The binder covers a largely helical surface on a DUF1990 domain-containing protein from Microbacteriaceae. Leucines and alanines form a hydrophobic strip there, with a phenylalanine-bearing loop alongside and a cluster of arginines at one end.

The target sequence is: MTSHPSRSRPSRSRSPRPRPARSPRARFGDDYAFDGEPTLDGPPPAGFHVTTRSRVIGHGRAAFDAAGDAVLHWQVHRGSGFVPLDVPDRVTVGATSVWGVTFGPLHPPVACRVFAVVRSETEIAFGHAALVGHPQRGWESYRVRHHDDDRVTLDIRVVWHPAAWWMRAAGPASALALSLILRRNLRALDEVLASA

The starting design, an 80-residue minibinder, is: GEEELRRKREQFEKDVAKLSDLSRRISAKGDNSLSYRARMDDDGEVSFDIDFSLDDDDDDPELDDLLEQFIAIPFIAAAR

Co-folded model of the target and the binder:
Amino acid sequence: MTSHPSRSRPSRSRSPRPRPARSPRARFGDDYAFDGEPTLDGPPPAGFHVTTRSRVIGHGRAAFDAAGDAVLHWQVHRGSGFVPLDVPDRVTVGATSVWGVTFGPLHPPVACRVFAVVRSETEIAFGHAALVGHPQRGWESYRVRHHDDDRVTLDIRVVWHPAAWWMRAAGPASALALSLILRRNLRALDEVLASA
Amino acid sequence: GEEELRRKREQFEKDVAKLSDLSRRISAKGDNSLSYRARMDDDGEVSFDIDFSLDDDDDDPELDDLLEQFIAIPFIAAAR
Repeated sequence: MTSHPSRSRPSRSRSPRPRPARSPRARFGDDYAFDGEPTLDGPPPAGFHVTTRSRVIGHGRAAFDAAGDAVLHWQVHRGSGFVPLDVPDRVTVGATSVWGVTFGPLHPPVACRVFAVVRSETEIAFGHAALVGHPQRGWESYRVRHHDDDRVTLDIRVVWHPAAWWMRAAGPASALALSLILRRNLRALDEVLASA
Repeated sequence: GEEELRRKREQFEKDVAKLSDLSRRISAKGDNSLSYRARMDDDGEVSFDIDFSLDDDDDDPELDDLLEQFIAIPFIAAAR
């Protein structure tokens, strides 16, 4: 399941008082929606499935730097048309995000927490994992790699559980919906790279 | 009742017409294929089966729009 933007929420009042129960984040817990620890490359927990996709998005150091910066500013989500409901400016370990995932006329909110960020001369990546209340169980990672032959790829890894409630609700359409989401994710950086 | 079931059947026939049109248009684009089966039982409950193969390298915004329209129909039908 990809991360999912949703609509922005009103700010708090000036005076101290009980937190509004209606913030986009408030409907989600602080724990992961699954047992175990999410990883960028490790084996999935028992019963989980892994889907991977990769796309060449450009060539050269400039494209790599631009794509890496864009990824760490949530461009995979923004460029997929997800609606930011409560999203920090940058991707950092421990940051939470609430996105509305665009799905025809629907924008179901989802919340995730970033569990890893990687930076090197040839790789920029992060992963974030579903919090309790999320329609899916699992996590996703997004990796920009600069290869020896000068290709720049965006690599996406989705770790997911077939019994998650949204898959039952979407029924036979769930696999098609995942495919569409991944197609959008893989192309999300194209406009940023074209303007660089 | 009988009137509510009639309304459900009318909506189902509209949905099937749209799904068929979208399936043809999706399958006509590149190396993509999508087929489906939809049925309504005696109580007016709708079920769907979908088989597909999509070319992930195909950068086609029109295809993505067609897929989104197709996916929405079973999802909305289930909410009824």

None of these binders has been made or assayed, so every structure and outcome is a prediction.

The binder's second helix lays Leu67, Phe70, Ile71 and Phe75 along the strip, joined by Leu34, Ile50 and Phe52 from its strands. Its Asp64 and Glu68 form salt bridges with target Arg183 and Arg184. Each variant is built on, and compared with, the best design so far, called the working design.

The first variant combines Asp56→Thr, Ile71→Val and Phe75→His, and ranks worse. Threonine gives up a salt bridge to target Arg53, the shorter valine no longer reaches target Leu180, and histidine trades target Leu106 for Trp166 and Ala173. Any of these could be responsible.

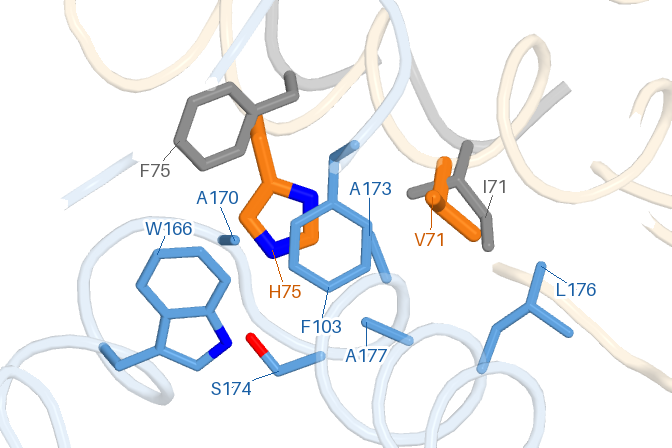
Phe75→His and Ile71→Val near target Phe103, Ala170 and Leu176, with old side chains gray, new ones orange and target residues blue. The close-ups each come from a single predicted structure, whose polar contacts are dashed; some don't hold up in repeat predictions, and the text doesn't count them.

With Ile50→Tyr, Phe52→Glu and Glu68→Gln, predicted affinity decreases sharply. The binder cannot be placed reliably, so only the old contacts offer clues. Glutamate would bring charge to target Ala175 and Leu176, tyrosine might crowd target Pro172, and glutamine cannot keep the salt bridge to target Arg184.

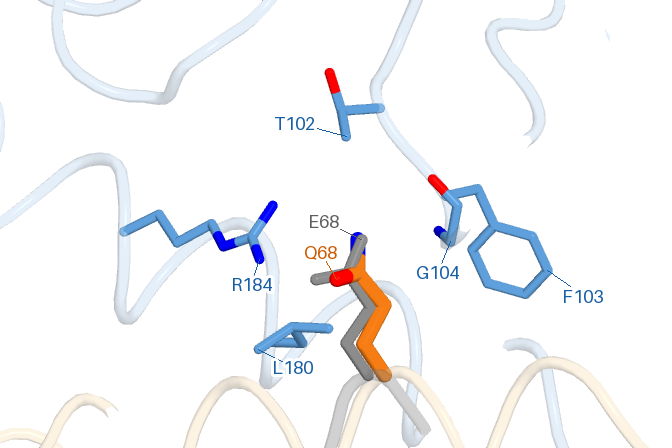
Glu68→Gln beside target Gly104, Leu180 and Arg184.

Ser35→Thr, Met40→Ile and Asp59→Phe together are predicted to boost binding. The first two, both on a strand, make no lasting target contact before or after. Loop residue Asp59 pairs with target Arg187 but lies near the like-charged Asp190, whereas phenylalanine rests against target Arg55, Leu186 and Arg187. Better packing and less repulsion may outweigh the lost salt bridge, though no replacement is isolated. All three enter the working design.

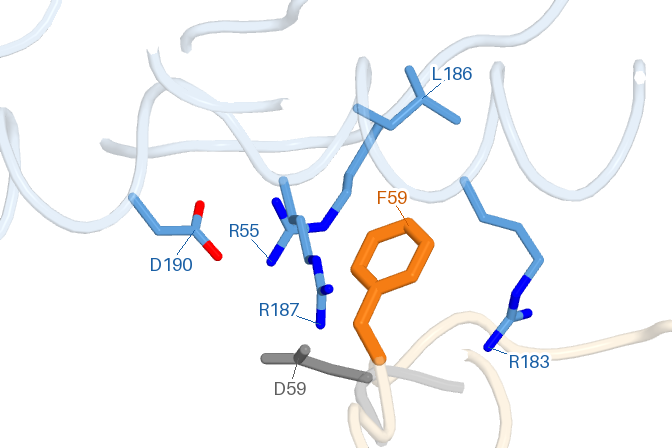
Asp59→Phe among target Arg55, Leu186, Arg187 and Asp190.

Asp65→Glu is predicted to be harmless, ranking about the same, and is not kept. This helix position only grazes target Arg184 as aspartate and holds no stable contact as glutamate, so little seems to be at stake.

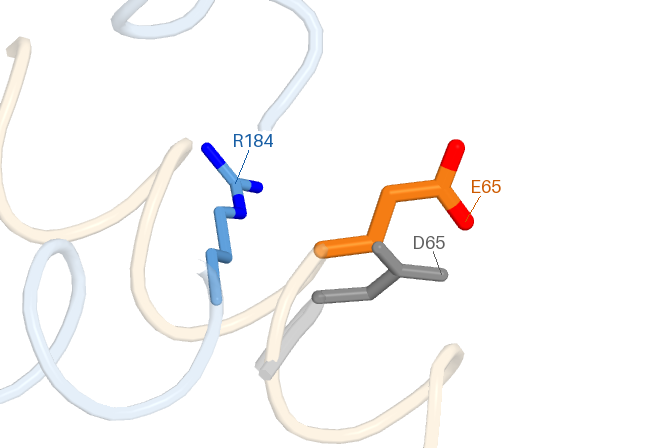
Asp65→Glu near target Arg184.

Next door, Asp64→Thr is predicted to diminish binding. In the working design, the aspartate touches target Leu180 and forms salt bridges with Arg183 and Arg187. Neutral threonine cannot supply those bridges, and binder Leu67 and Ile71 also lose target Leu180, suggesting that the charge helps seat the helix.

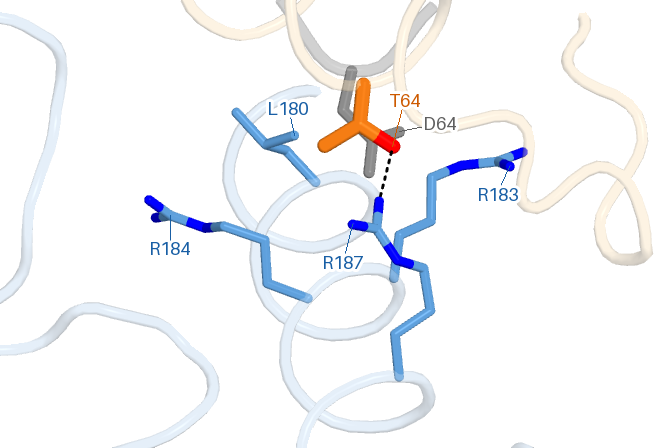
Asp64→Thr facing target Leu180, Arg183 and Arg187.

The variant carrying Leu63→Trp, Glu68→Met and Ile71→Leu ranks worse. Tryptophan loses touch with target Arg183, and the new leucine misses target Ala177 and Leu180. Methionine still makes nonpolar contacts, but sacrifices both the salt bridge to target Arg184 and a hydrogen bond to the backbone of target Gly104.

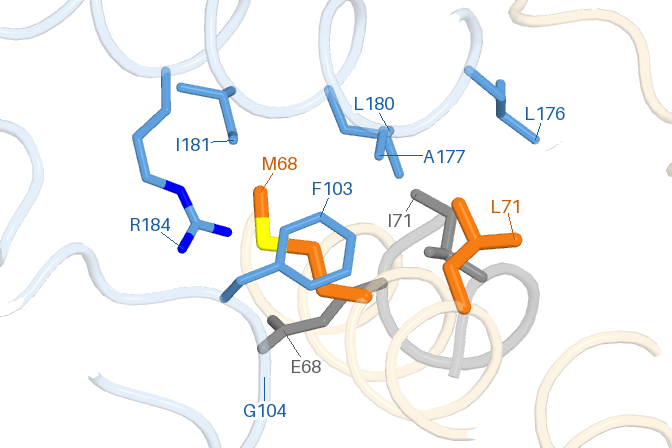
Glu68→Met and Ile71→Leu with target Phe103, Gly104, Leu180 and Arg184.

Asp56→Ile, Phe59→Leu and Phe70→Ser are predicted to be very harmful as a set. Both new loop residues make backbone hydrogen bonds with target Arg183, but the small, polar serine abandons target Leu176. Binder Leu34, Ile50 and Phe52 also shed contacts, so the loop's gains may come at the expense of the hydrophobic strip.

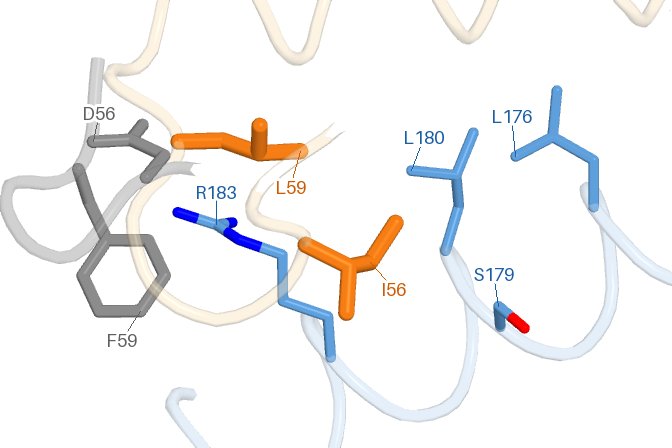
Phe59→Leu and Asp56→Ile near target Ser179, Leu180 and Arg183, with the old binder overlaid on the new pose.

Combining Asp64→Asn, Glu68→Arg and Ile71→Tyr ranks far worse, and no dependable binding arrangement emerges. Two acids facing the target's arginines disappear, one becoming a positive charge. Repulsion is a plausible cause, as is crowding by tyrosine in the middle of the interface.

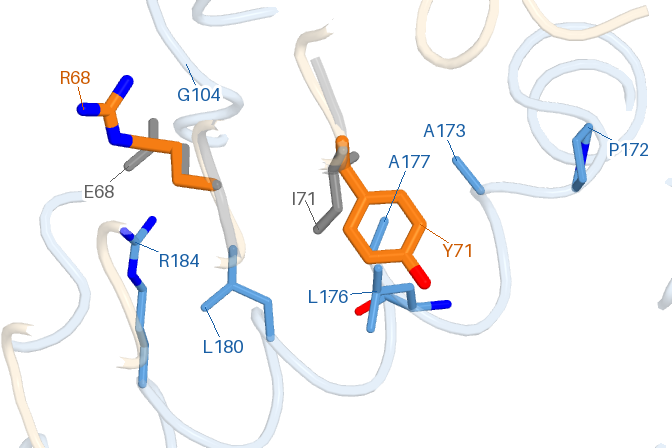
Ile71→Tyr and Glu68→Arg overlaid on the earlier pose, near target Gly104, Leu176 and Arg184.

Predicted affinity decreases with Leu34→Met, Phe59→Met and Ile71→Val. Met34 preserves the contact with target Leu176, but Met59 retains only target Arg55, and valine again falls short of target Leu180. Staying hydrophobic is apparently not enough when the shape changes.

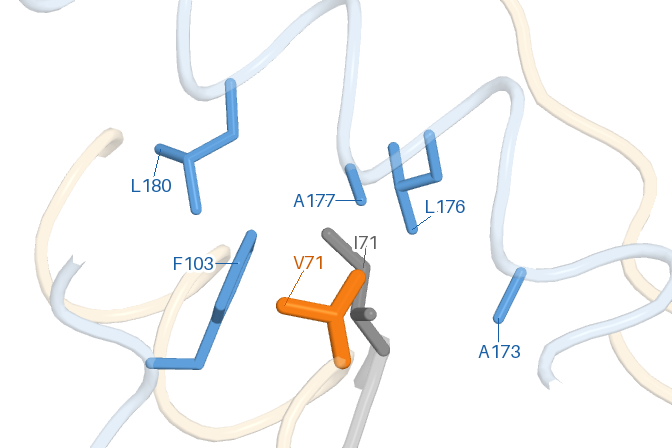
Ile71→Val among target Phe103, Leu176, Ala177 and Leu180.

Phe59→His, Ile71→Met and Ala78→Met also rank worse. Histidine lacks the contact with target Leu186, and Met78 only skims the surface. Met71 reaches the same partners as isoleucine, yet binder Asp64 and Leu67 lose target Leu180, perhaps because the helix sits less snugly.

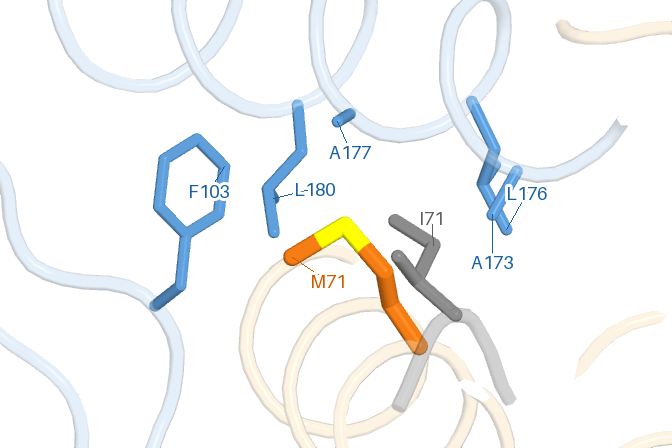
Ile71→Met beside target Phe103, Leu176, Ala177 and Leu180.

Pro61→Val is predicted to diminish binding greatly, leaving the binder's placement uncertain. The proline hardly meets target Arg187, so contacts do not explain this. Its rigid ring may shape the start of the second helix.

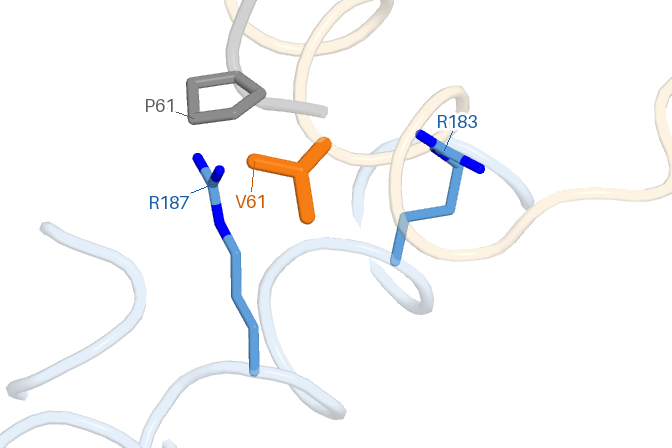
Pro61→Val overlaid on the earlier pose, near target Arg183 and Arg187.

Leu67→Trp ranks far worse. Leucine lies against target Leu180, and tryptophan reaches Leu176 as well. However, the binder shifts, with its Leu34 leaving target Leu176 and its Ile50 leaving target Pro172 and Ala173. The large ring probably makes room for itself by displacing the strands.

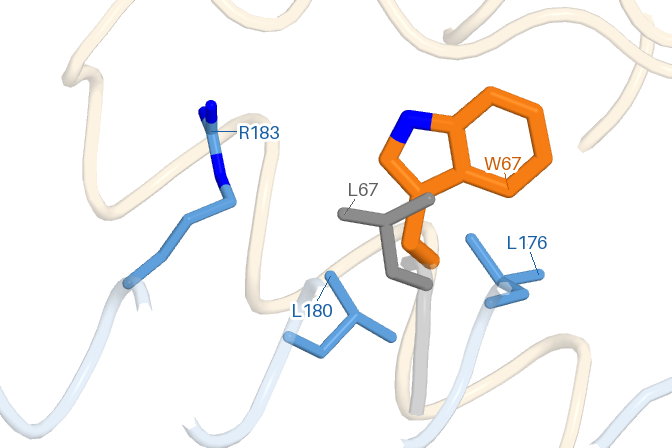
Leu67→Trp with target Leu176, Leu180 and Arg183.

For Asp60→Gln, Leu67→Glu and Phe75→Tyr, predicted affinity decreases steeply, and no trustworthy complex results. Asp60 has little contact to lose, but glutamate would put charge against target Leu180, and tyrosine would add a hydroxyl near target Leu106 and Ala170. Both seem poor matches for a nonpolar surface.

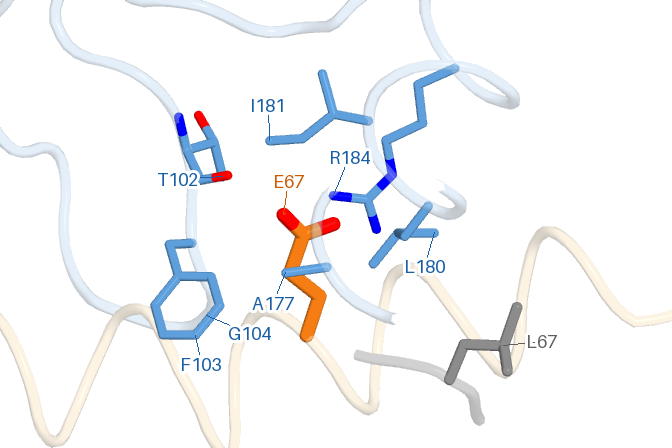
Leu67→Glu overlaid on the earlier pose, near target Phe103, Leu180 and Arg184.

On its own, Ile71→Phe is predicted to be very harmful. The ring keeps target Leu176, Ala177 and Leu180 but loses Phe103, while binder Phe75 comes away from target Ala170. This space between the target's helix and loop appears to fit isoleucine's branched shape better than a broad ring.

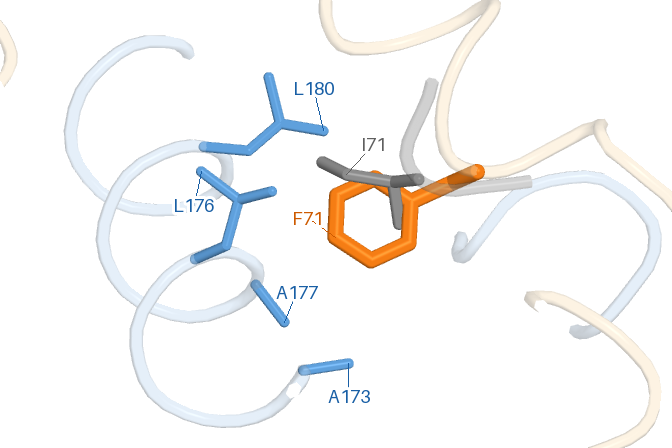
Ile71→Phe near target Leu176, Ala177 and Leu180, with the old binder overlaid on the new pose.

Leu63→Lys ranks worse. Leucine leans on target Arg183, whereas lysine brings a positive charge close to that same arginine, probably turning useful packing into repulsion. A new salt bridge between binder Asp65 and target Arg184 does not make up the difference.

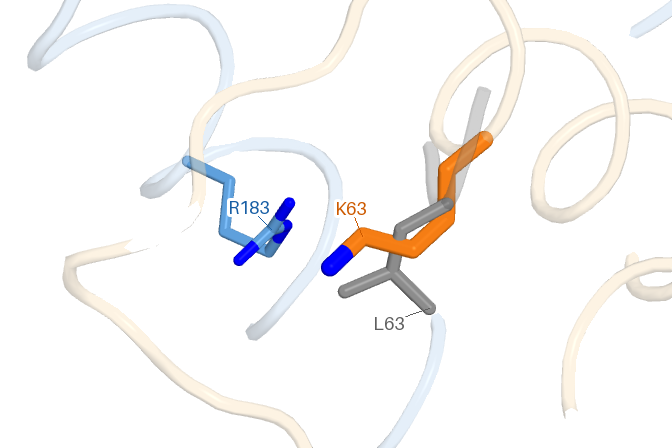
Leu63→Lys next to target Arg183.

With Phe52→Val, predicted affinity decreases greatly, and the binder has no well-defined position. Phenylalanine extends from the second strand to target Ala175 and Leu176. Valine suits strands well, but is probably too short to span that gap.

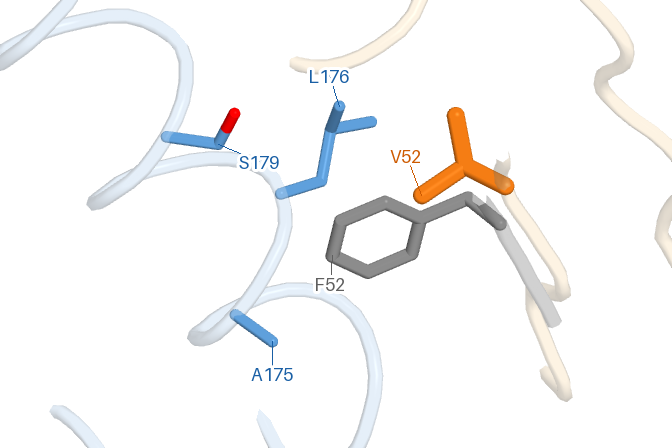
Phe52→Val facing target Ala175, Leu176 and Ser179.

Pro74→Ala is predicted to be helpful and joins the working design. Either residue only brushes target Ala173, but the neighbors benefit: binder Phe75 gains target Ala173 and binder Ile76 gains target Leu106, although Glu68 slips off target Leu180. Proline interrupts a helix's backbone hydrogen bonding, so alanine may let the end of this helix settle against the target.

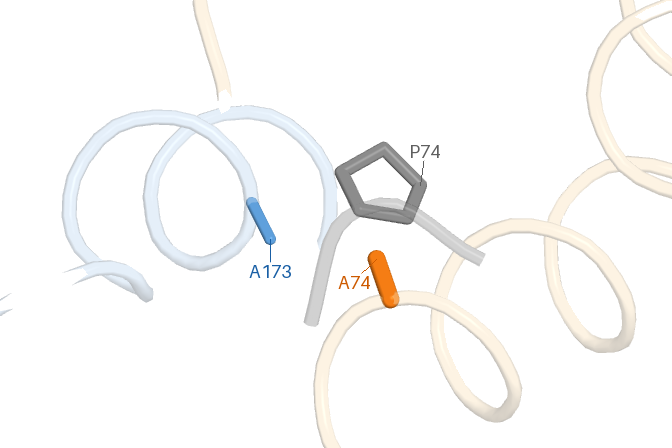
Pro74→Ala beside target Ala173.

Phe52→Trp ranks worse than this updated working design. Both rings meet target Ala175, Leu176 and Ser179, so the contacts leave the difference unexplained. Tryptophan may simply fit the space less well.

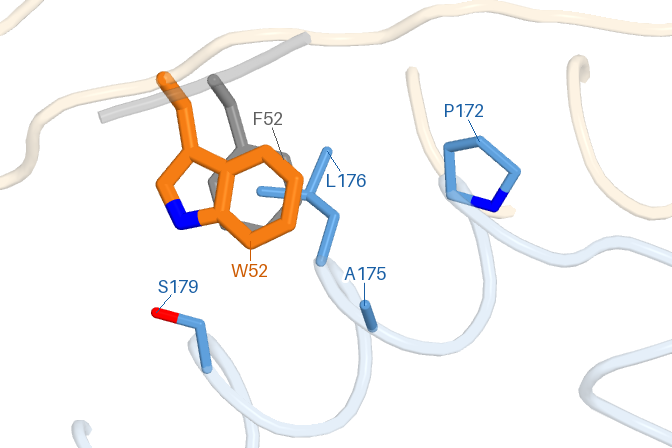
Phe52→Trp with target Pro172, Ala175, Leu176 and Ser179.

The best design overall carries Ser35→Thr, Met40→Ile, Asp59→Phe and Pro74→Ala. It ranks far better than the start, and its interface is modelled with confidence.

Its sequence is: GEEELRRKREQFEKDVAKLSDLSRRISAKGDNSLTYRARIDDDGEVSFDIDFSLDDDDFDPELDDLLEQFIAIAFIAAAR

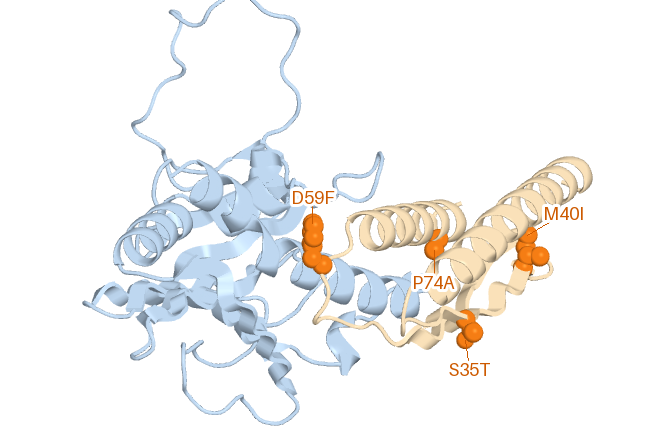
The final complex, with the target pale blue, the binder pale orange and side chains that differ from the start as orange spheres.

Against this target, the predictions favor closely fitted hydrophobic side chains over the strip around target Leu176 and Leu180. On the binder, that means phenylalanine at 52, leucine at 67 and isoleucine at 71, each supported by a single replacement, with Leu34, Ile50, Phe70 and Phe75 completing the patch. Facing the target's arginines, they favor aspartate at 64 and leucine at 63. Glutamate at 68 and phenylalanine at 59 also look preferable, though that evidence comes only from combined replacements.

In the second helix, the predictions favor proline at the start, position 61, and alanine in place of proline at 74. They argue against extra bulk at 52, 67 or 71, a short side chain at 52, charge on the hydrophobic strip, and positive residues beside the arginines.